User: A phenylalanine sits in a loop of an iron-sulfur cluster biosynthesis family protein from Bacillus alveayuensis, with a nanobody's CDR3 gathered around it. Here is the pair, each numbered sequentially along its chain.

Target: MKITFTNKAIAKLLETVNNEQDCYVKLKYDTEGCGCTVSGIASLWIVKDIDDEDLRIKTNFLPVYVEKSEWIFFDEDMKIDFHESAHTYMLISPQQVLNPRMSCVVK

Starting nanobody: QVQLQESGGGLVQAGGSLRLSCAASGRALSNYAIGWFRQAPGKEREFVAAIEWSDGETYDADSVKGRFAISRDNAKNTVYLQMNSLKPEDTAVYYCAAPYAALYPYSEEYVRYWGQGTQVTVSS

The predicted pose of the binder on its target:
Amino acid sequence: MKITFTNKAIAKLLETVNNEQDCYVKLKYDTEGCGCTVSGIASLWIVKDIDDEDLRIKTNFLPVYVEKSEWIFFDEDMKIDFHESAHTYMLISPQQVLNPRMSCVVK
Amino acid sequence: QVQLQESGGGLVQAGGSLRLSCAASGRALSNYAIGWFRQAPGKEREFVAAIEWSDGETYDADSVKGRFAISRDNAKNTVYLQMNSLKPEDTAVYYCAAPYAALYPYSEEYVRYWGQGTQVTVSS
Repeated sequence: MKITFTNKAIAKLLETVNNEQDCYVKLKYDTEGCGCTVSGIASLWIVKDIDDEDLRIKTNFLPVYVEKSEWIFFDEDMKIDFHESAHTYMLISPQQVLNPRMSCVVK
Repeated sequence: QVQLQESGGGLVQAGGSLRLSCAASGRALSNYAIGWFRQAPGKEREFVAAIEWSDGETYDADSVKGRFAISRDNAKNTVYLQMNSLKPEDTAVYYCAAPYAALYPYSEEYVRYWGQGTQVTVSS
């Protein structure tokens, strides 16, 4: 799995993480919002802790952690962009737009 | 949060050696490189050397390449800067620093945490 941040995404995420202490960045496939087990939405989570189920992905900015069980919901090559006008992230790959309006939640 | 405590500065004659230490504590150290910037009198603070916490990859400024060596002791969470063949122009306050690891080349704006600084003076 390869994840790349655009310069806009780096700048925005840097603002967020500089206001936090001792944090990690997770890419989550969150199924709780949809109420079903086979449908969900990609989201960035800023968390204080990670565990053995979280696999570390080196990026061009902060490492991104993805739970082993959630790897199947993502593509092999992905880009995280930030849309300043909408104040939201976007998760895309060469094959698809995984989330055109991706939130970043501080947990 | 990450805390950085440097030590090992002092006065040394040109051609001599010093070893600086920086003890790092805190969580999420894998987000950072740990290393040094220095500020000579009347000059802006400049990057010297750093080592990525997770990968151990090292970086050094051209002005110190071949003379300074950066290393890490994993058991002590301590980063060392071995400074050899010191010159009067190496005289500065040396600050331990934690820039975001992937944002090389490192500038002050990418440094999340700073140490207090230690004076290194190289006499001719």

How does the nanobody sit?

Advisor: Its Tyr100, Ala102 and Leu103 meet that residue, the target's Phe61. CDR1 lies along the target's Asp22, Cys23 and Tyr24, and CDR2 faces its Arg56 and Lys58. All structures and binding outcomes here are computed from models, not measured.

User: Each round alters the best nanobody so far, the current lead. The first puts lysine in place of Glu52, which forms a salt bridge with the target's Lys58. What happens?

Advisor: The swap is predicted to diminish binding, and no reliable pose emerges. It sets one positive charge opposite another, so repulsion is a likely cause.

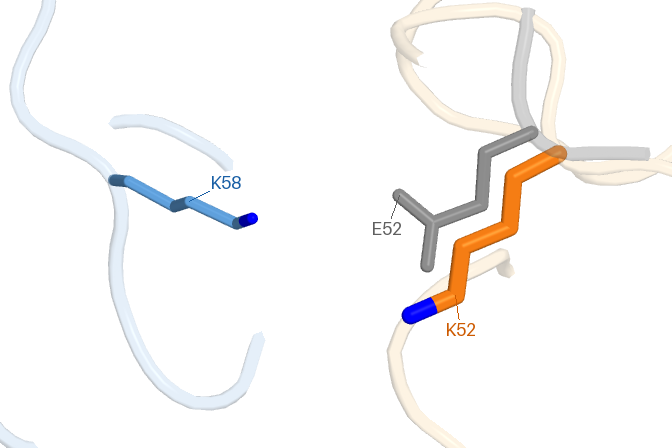
Lysine in place of Glu52 near the target's Lys58, with the old side chain gray, the new one orange and target residues blue. Dashes in these pictures mark polar contacts in a single prediction; only those that persist from model to model count as bonds in the text.

User: What about proline in place of Ala28, with threonine in place of Ser30? In CDR1, the alanine rests against the target's Asp22 and Tyr24, while the serine only grazes the target.

Advisor: This variant is predicted to bind far worse, and its placement is uncertain. Proline may distort the loop, but the two effects cannot be separated.

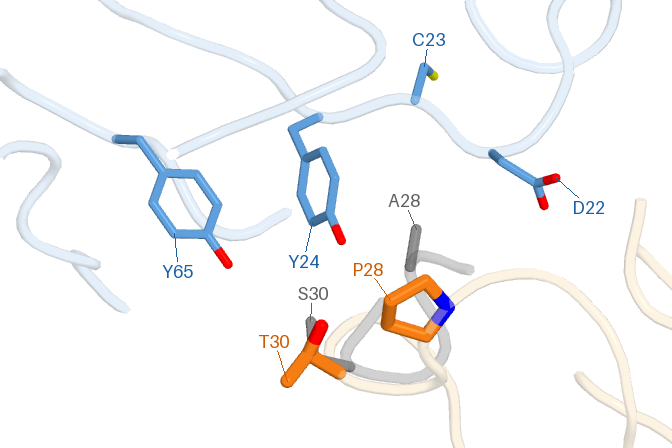
Proline in place of Ala28 and threonine in place of Ser30, laid onto the earlier pose beside the target's Asp22, Cys23, Tyr24 and Tyr65.

User: And tyrosine in place of Asn31? That asparagine hydrogen-bonds to the backbone of the target's Cys23 and leans on its Leu62.

Advisor: The predicted effect is strongly negative, with no dependable pose. The asparagine's amide probably fits that backbone in a way a ring cannot reproduce.

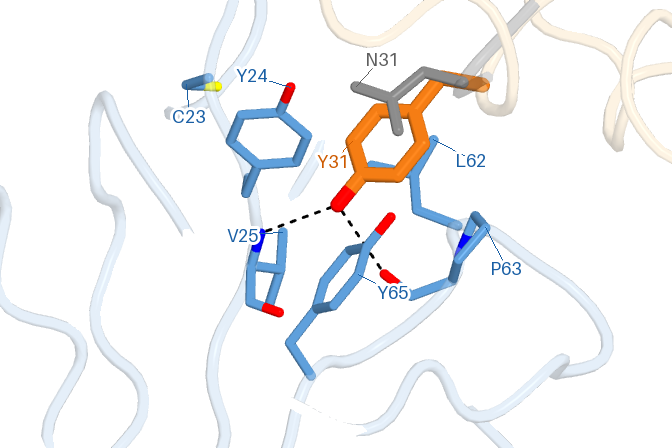
Tyrosine in place of Asn31, near the target's Cys23, Tyr24, Leu62 and Pro63.

User: CDR3's Arg112 hydrogen-bonds to the target's Asn18 and to its backbone at Asn18 and Glu20. How does tryptophan in place of Arg112 fare?

Advisor: It underperforms badly in silico, and the model finds no convincing arrangement. Backbone carbonyls at a helix end suit arginine's charged, hydrogen-donating tip, for which an indole is probably a poor substitute.

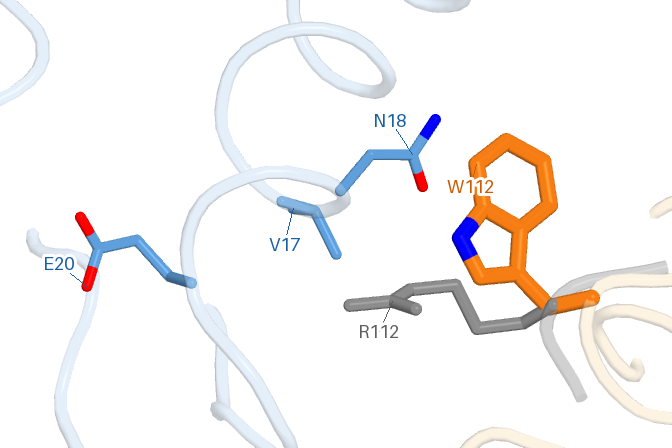
Tryptophan in place of Arg112, near the target's Val17, Asn18 and Glu20.

User: In CDR2, Ser54 hydrogen-bonds to the target's Arg56. What does proline in place of Ser54 do?

Advisor: It is expected to give a much weaker binder, without a well-defined pose. Proline removes the hydroxyl and constrains the backbone, which may bend CDR2 out of shape.

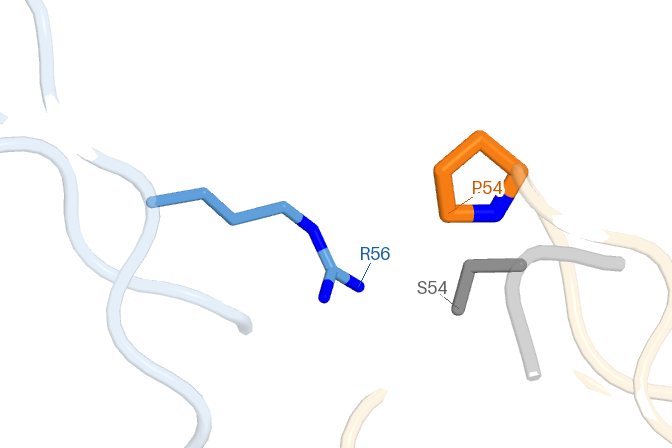
Proline in place of Ser54, near the target's Arg56.

User: The starting design is still the current lead. How about isoleucine in place of Ala28, the residue against the target's Asp22 and Tyr24?

Advisor: That is predicted to boost binding, and it becomes the current lead. Isoleucine keeps those contacts and reaches the target's Cys23, probably filling space that alanine leaves empty. Elsewhere, the nanobody's Leu103 now meets the target's Ile10, and its Tyr110 meets Leu14. The nanobody's Glu52 salt bridge and Ser54 hydrogen bond disappear, so neither seems essential.

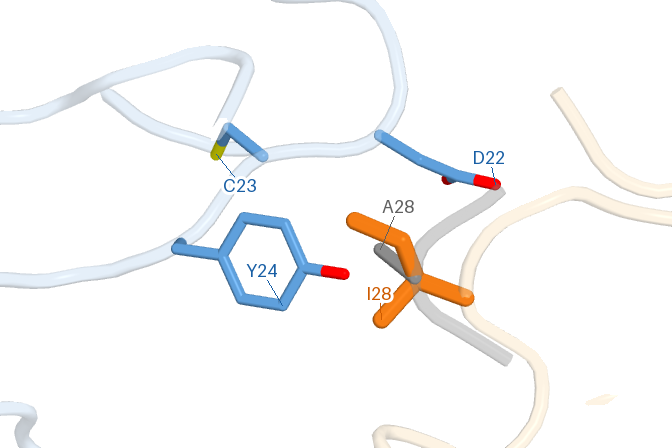
Isoleucine in place of Ala28, beside the target's Asp22, Cys23 and Tyr24.

User: With Ile28 carried forward, Asn31 still touches the target's Cys23 backbone and Leu62. What about serine in place of Asn31?

Advisor: The variant is predicted to bind much worse and has no trustworthy pose. Serine is polar but shorter, so it may fail to reach the backbone. Bulk alone therefore seems not to explain the tyrosine result.

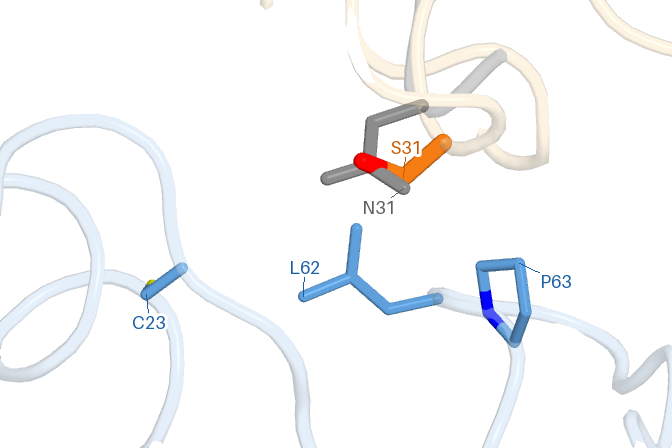
Serine in place of Asn31, near the target's Cys23, Leu62 and Pro63.

User: Ser54 now only brushes the target's Arg56. What comes of arginine in place of Ser54?

Advisor: In this design the predicted effect is sharply negative, and the pose is unresolved. Serine has little contact to lose, so the long, charged side chain may be hard to accommodate as this particular nanobody sits.

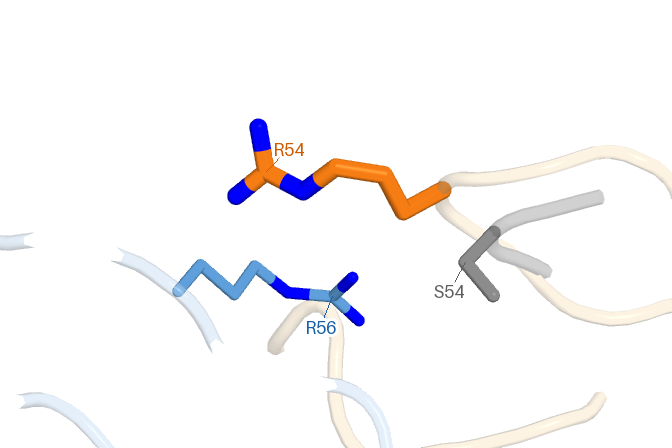
Arginine in place of Ser54, near the target's Arg56.

User: Next come lysine in place of Arg27 and glutamate in place of Asp55. CDR1's Arg27 pairs with the target's Asp49 and hydrogen-bonds to its backbone at Asp22 and Lys48. CDR2's Asp55 pairs with the target's Lys58.

Advisor: Together they are predicted to diminish binding greatly. Both salt bridges survive, but Lys27 makes neither backbone hydrogen bond and merely rests on the target's Asp22. The nanobody's Ala102 also leaves the target's Asn60. The missing hydrogen bonds are a plausible cause, though this round isolates neither swap.

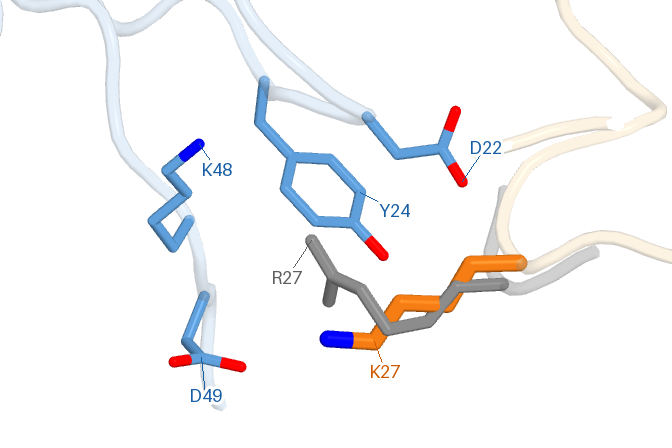
Lysine in place of Arg27, near the target's Asp22, Tyr24, Lys48 and Asp49.

User: What if arginine in place of Ser54 accompanies glutamate in place of Asp55? The old residues skim the target's Arg56 and bridge to its Lys58, respectively.

Advisor: The pair falls far short, underperforming in silico with no clear pose. Arg54 alone does likewise in this lead, so we learn only that glutamate does not rescue it.

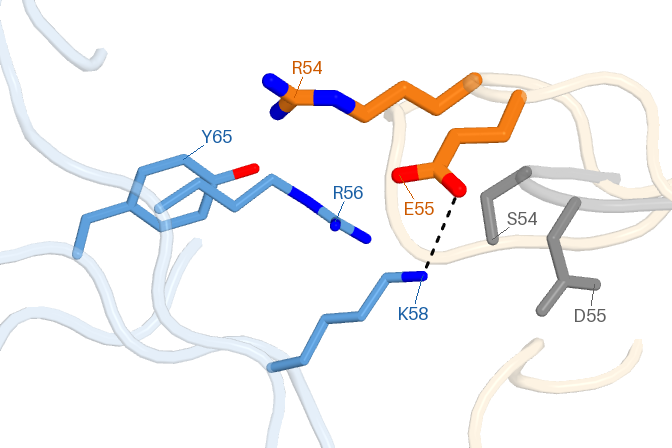
Arginine in place of Ser54 and glutamate in place of Asp55, near the target's Arg56, Lys58 and Tyr65.

User: Consider valine in place of Asn31 with glutamate in place of Ser54. The asparagine holds the target's Cys23 backbone, and the serine hardly reaches its Arg56.

Advisor: A far weaker binder is expected, and its position is uncertain. Valine's side chain cannot hydrogen-bond, which fits the other losses at position 31, but glutamate's share is unknown.

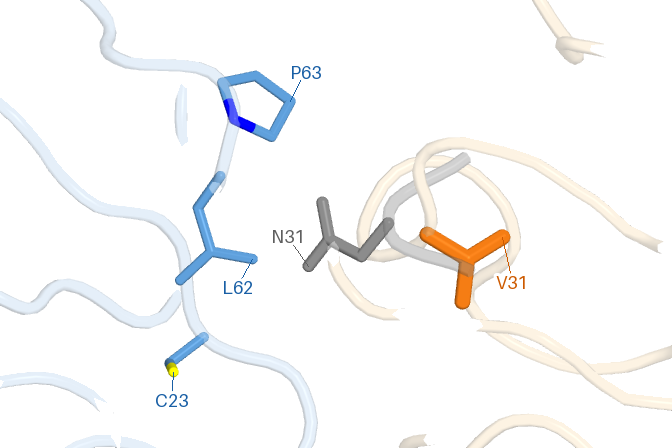
Valine in place of Asn31, near the target's Cys23, Leu62 and Pro63.

User: And lysine in place of Ile28, plus methionine in place of Ser30? Ile28 covers the target's Asp22 through Tyr24, while Ser30 just skims its Arg56.

Advisor: The predicted effect is heavily negative, with no settled pose. A charged side chain may suit that patch poorly, although methionine could also contribute.

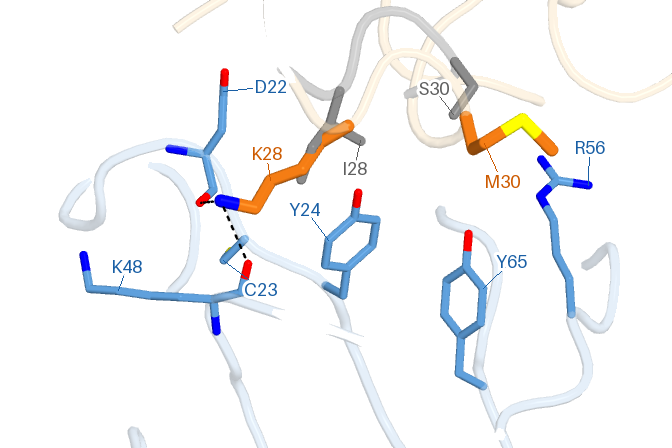
Lysine in place of Ile28 and methionine in place of Ser30, near the target's Asp22, Tyr24, Lys48 and Arg56.

User: What does lysine in place of Arg27 do by itself, given arginine's links to the target's Asp49 and backbone?

Advisor: It is predicted to bind far worse. Lys27 only grazes the target's Asp22, and here even the salt bridge is gone. Charge alone seems insufficient: arginine's broad tip can donate hydrogen bonds in several directions at once.

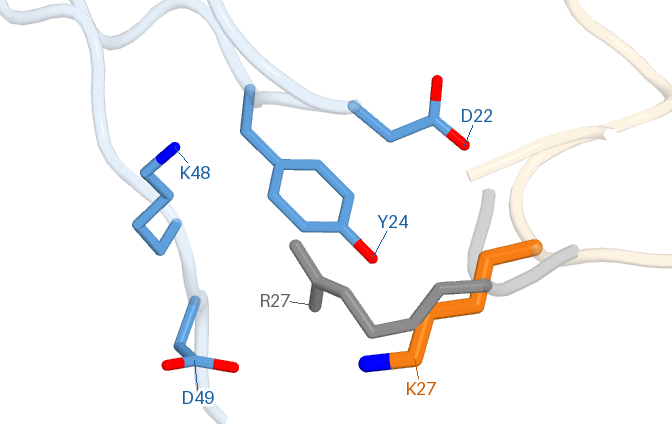
Lysine in place of Arg27, shown with the target's Asp22, Tyr24, Lys48 and Asp49.

User: How about arginine in place of Ile28, which lies on the target's Asp22, Cys23 and Tyr24?

Advisor: This is predicted to diminish binding severely, leaving no reliable pose. Despite the acidic Asp22, the patch seems to favor uncharged packing, perhaps because the target's Lys48 is also close.

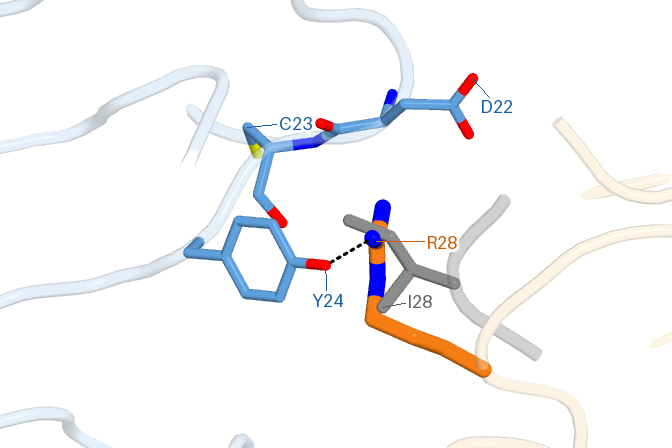
Arginine in place of Ile28, near the target's Asp22, Cys23 and Tyr24.

User: Now take threonine in place of Ile28 and leucine in place of Tyr110. Ile28 sits on that same patch, and CDR3's Tyr110 rests on the target's Leu14.

Advisor: The combination underperforms in silico. Thr28 keeps the patch contacts and adds a hydrogen bond to the target's Asp22, but Leu110 makes no lasting contact. Lost packing on the target's helix could be the reason, as could the smaller side chain at 28.

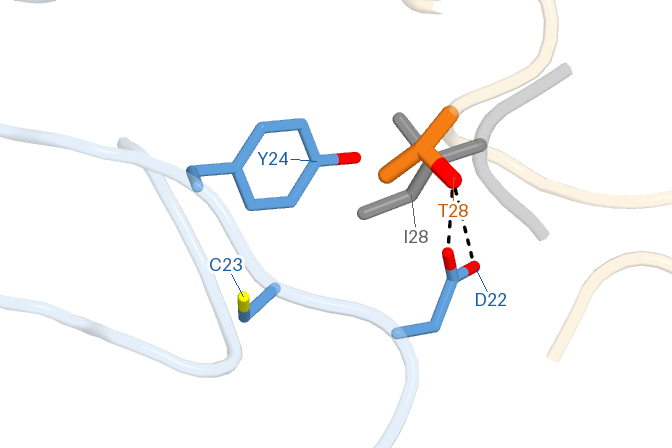
Threonine in place of Ile28, beside the target's Asp22, Cys23 and Tyr24.

User: CDR3's Tyr113 lies against the target's Asp22 and hydrogen-bonds to it. What about valine in place of Tyr113?

Advisor: Valine is expected to make a much weaker binder, and the model cannot place it with confidence. It probably lacks both the reach and the hydroxyl needed to engage that aspartate.

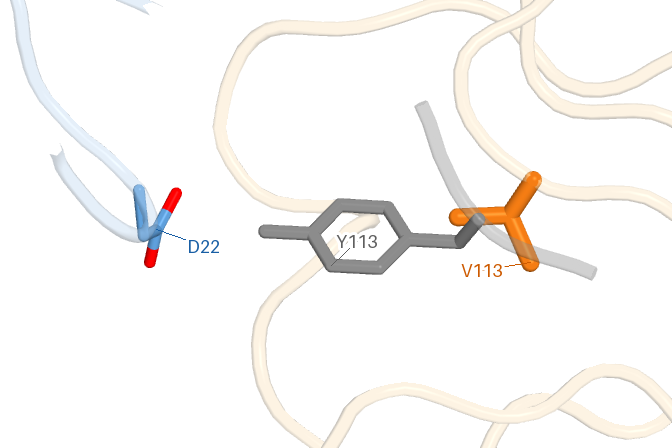
Valine in place of Tyr113, near the target's Asp22.

User: The Ile28 design remains the current lead. What follows from tyrosine in place of Ile28, on the target's Asp22 through Tyr24, with arginine in place of Ser54, at the fringe of its Arg56?

Advisor: This pair is predicted to bind better, and both swaps enter the current lead. Tyr28 keeps the packing and adds hydrogen bonds to the target's backbone at Asp22 and Lys48. Arg54 lies against the target's Arg56 despite their like charges. The backbone of the nanobody's Ser30 gains a hydrogen bond to that Arg56, while its Arg112 loses one to the target's Asn18 backbone.

Since Arg54 fares poorly alongside Ile28, tyrosine probably makes the difference, combining a broad surface with a hydroxyl. It is not tested without Arg54, so whether arginine helps or is merely tolerated stays open.

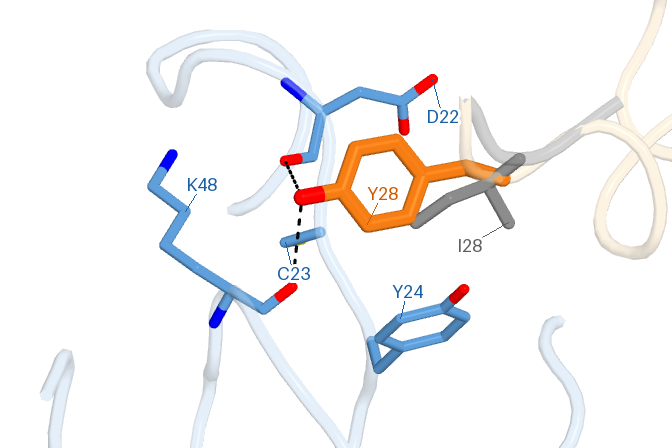
Tyrosine in place of Ile28, beside the target's Asp22, Cys23, Tyr24 and Lys48.

User: In this lead, what about glutamate in place of Asp55, the salt-bridge partner of the target's Lys58?

Advisor: It outperforms in silico and is kept. Glu55 forms a salt bridge with the target's Arg56 while lying along its Lys58. The extra reach may let it ease the repulsion between the nanobody's Arg54 and the target's Arg56. That benefit seems to depend on context, since the same CDR2 fares poorly with Ile28.

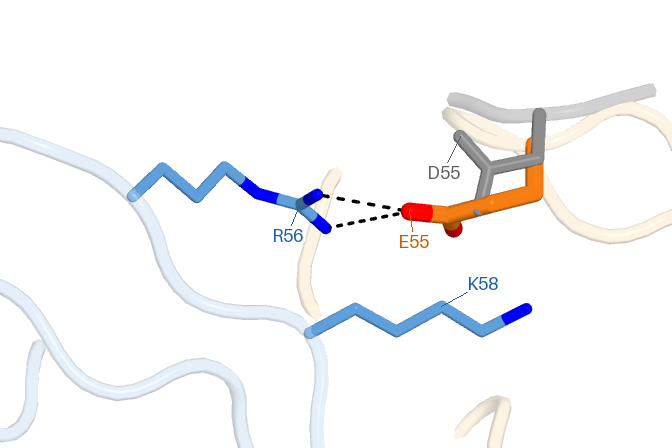
Glutamate in place of Asp55, beside the target's Arg56 and Lys58.

User: Which design comes out best overall?

Advisor: The one carrying Tyr28, Arg54 and Glu55. It is predicted to bind far better than the start, with a confidently modeled interface.

Final nanobody: QVQLQESGGGLVQAGGSLRLSCAASGRYLSNYAIGWFRQAPGKEREFVAAIEWREGETYDADSVKGRFAISRDNAKNTVYLQMNSLKPEDTAVYYCAAPYAALYPYSEEYVRYWGQGTQVTVSS

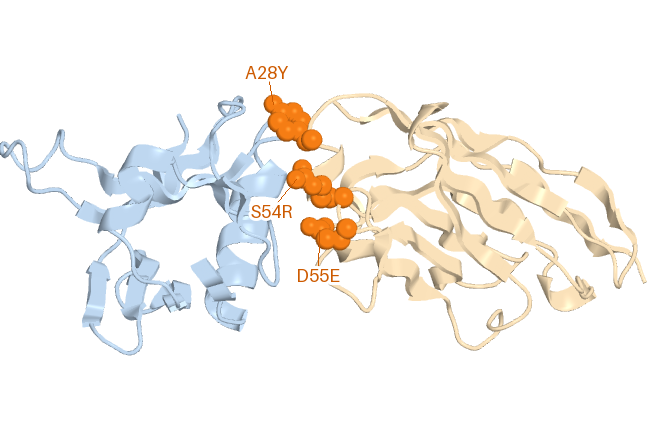
The final complex, with the target pale blue, the nanobody pale orange and side chains that differ from the start as orange spheres.

User: What does this target want from a binder?

Advisor: The predictions favor a large, uncharged side chain at nanobody position 28, over the target's Asp22 through Tyr24, with tyrosine in the best design. They favor keeping Arg27 for the target's Asp49 and Lys48 backbone, and Asn31 for its Cys23 backbone. The nanobody's Arg112 and Tyr113 also look important, and in the final model they join its Tyr32 around the target's Asp22.

The nanobody's Tyr100, Ala102 and Leu103 cover the target's Phe61, though no round tests them, and Tyr110 adds packing on the target's Leu14. In CDR2, Glu55 is favored opposite the target's Arg56 and Lys58 when Tyr28 and Arg54 are present.

The predictions argue against positive charge at nanobody positions 28 and 52, proline at 54, and Arg54 alongside Ile28. They also discourage replacing side chains that hydrogen-bond to the target's backbone, even with close relatives.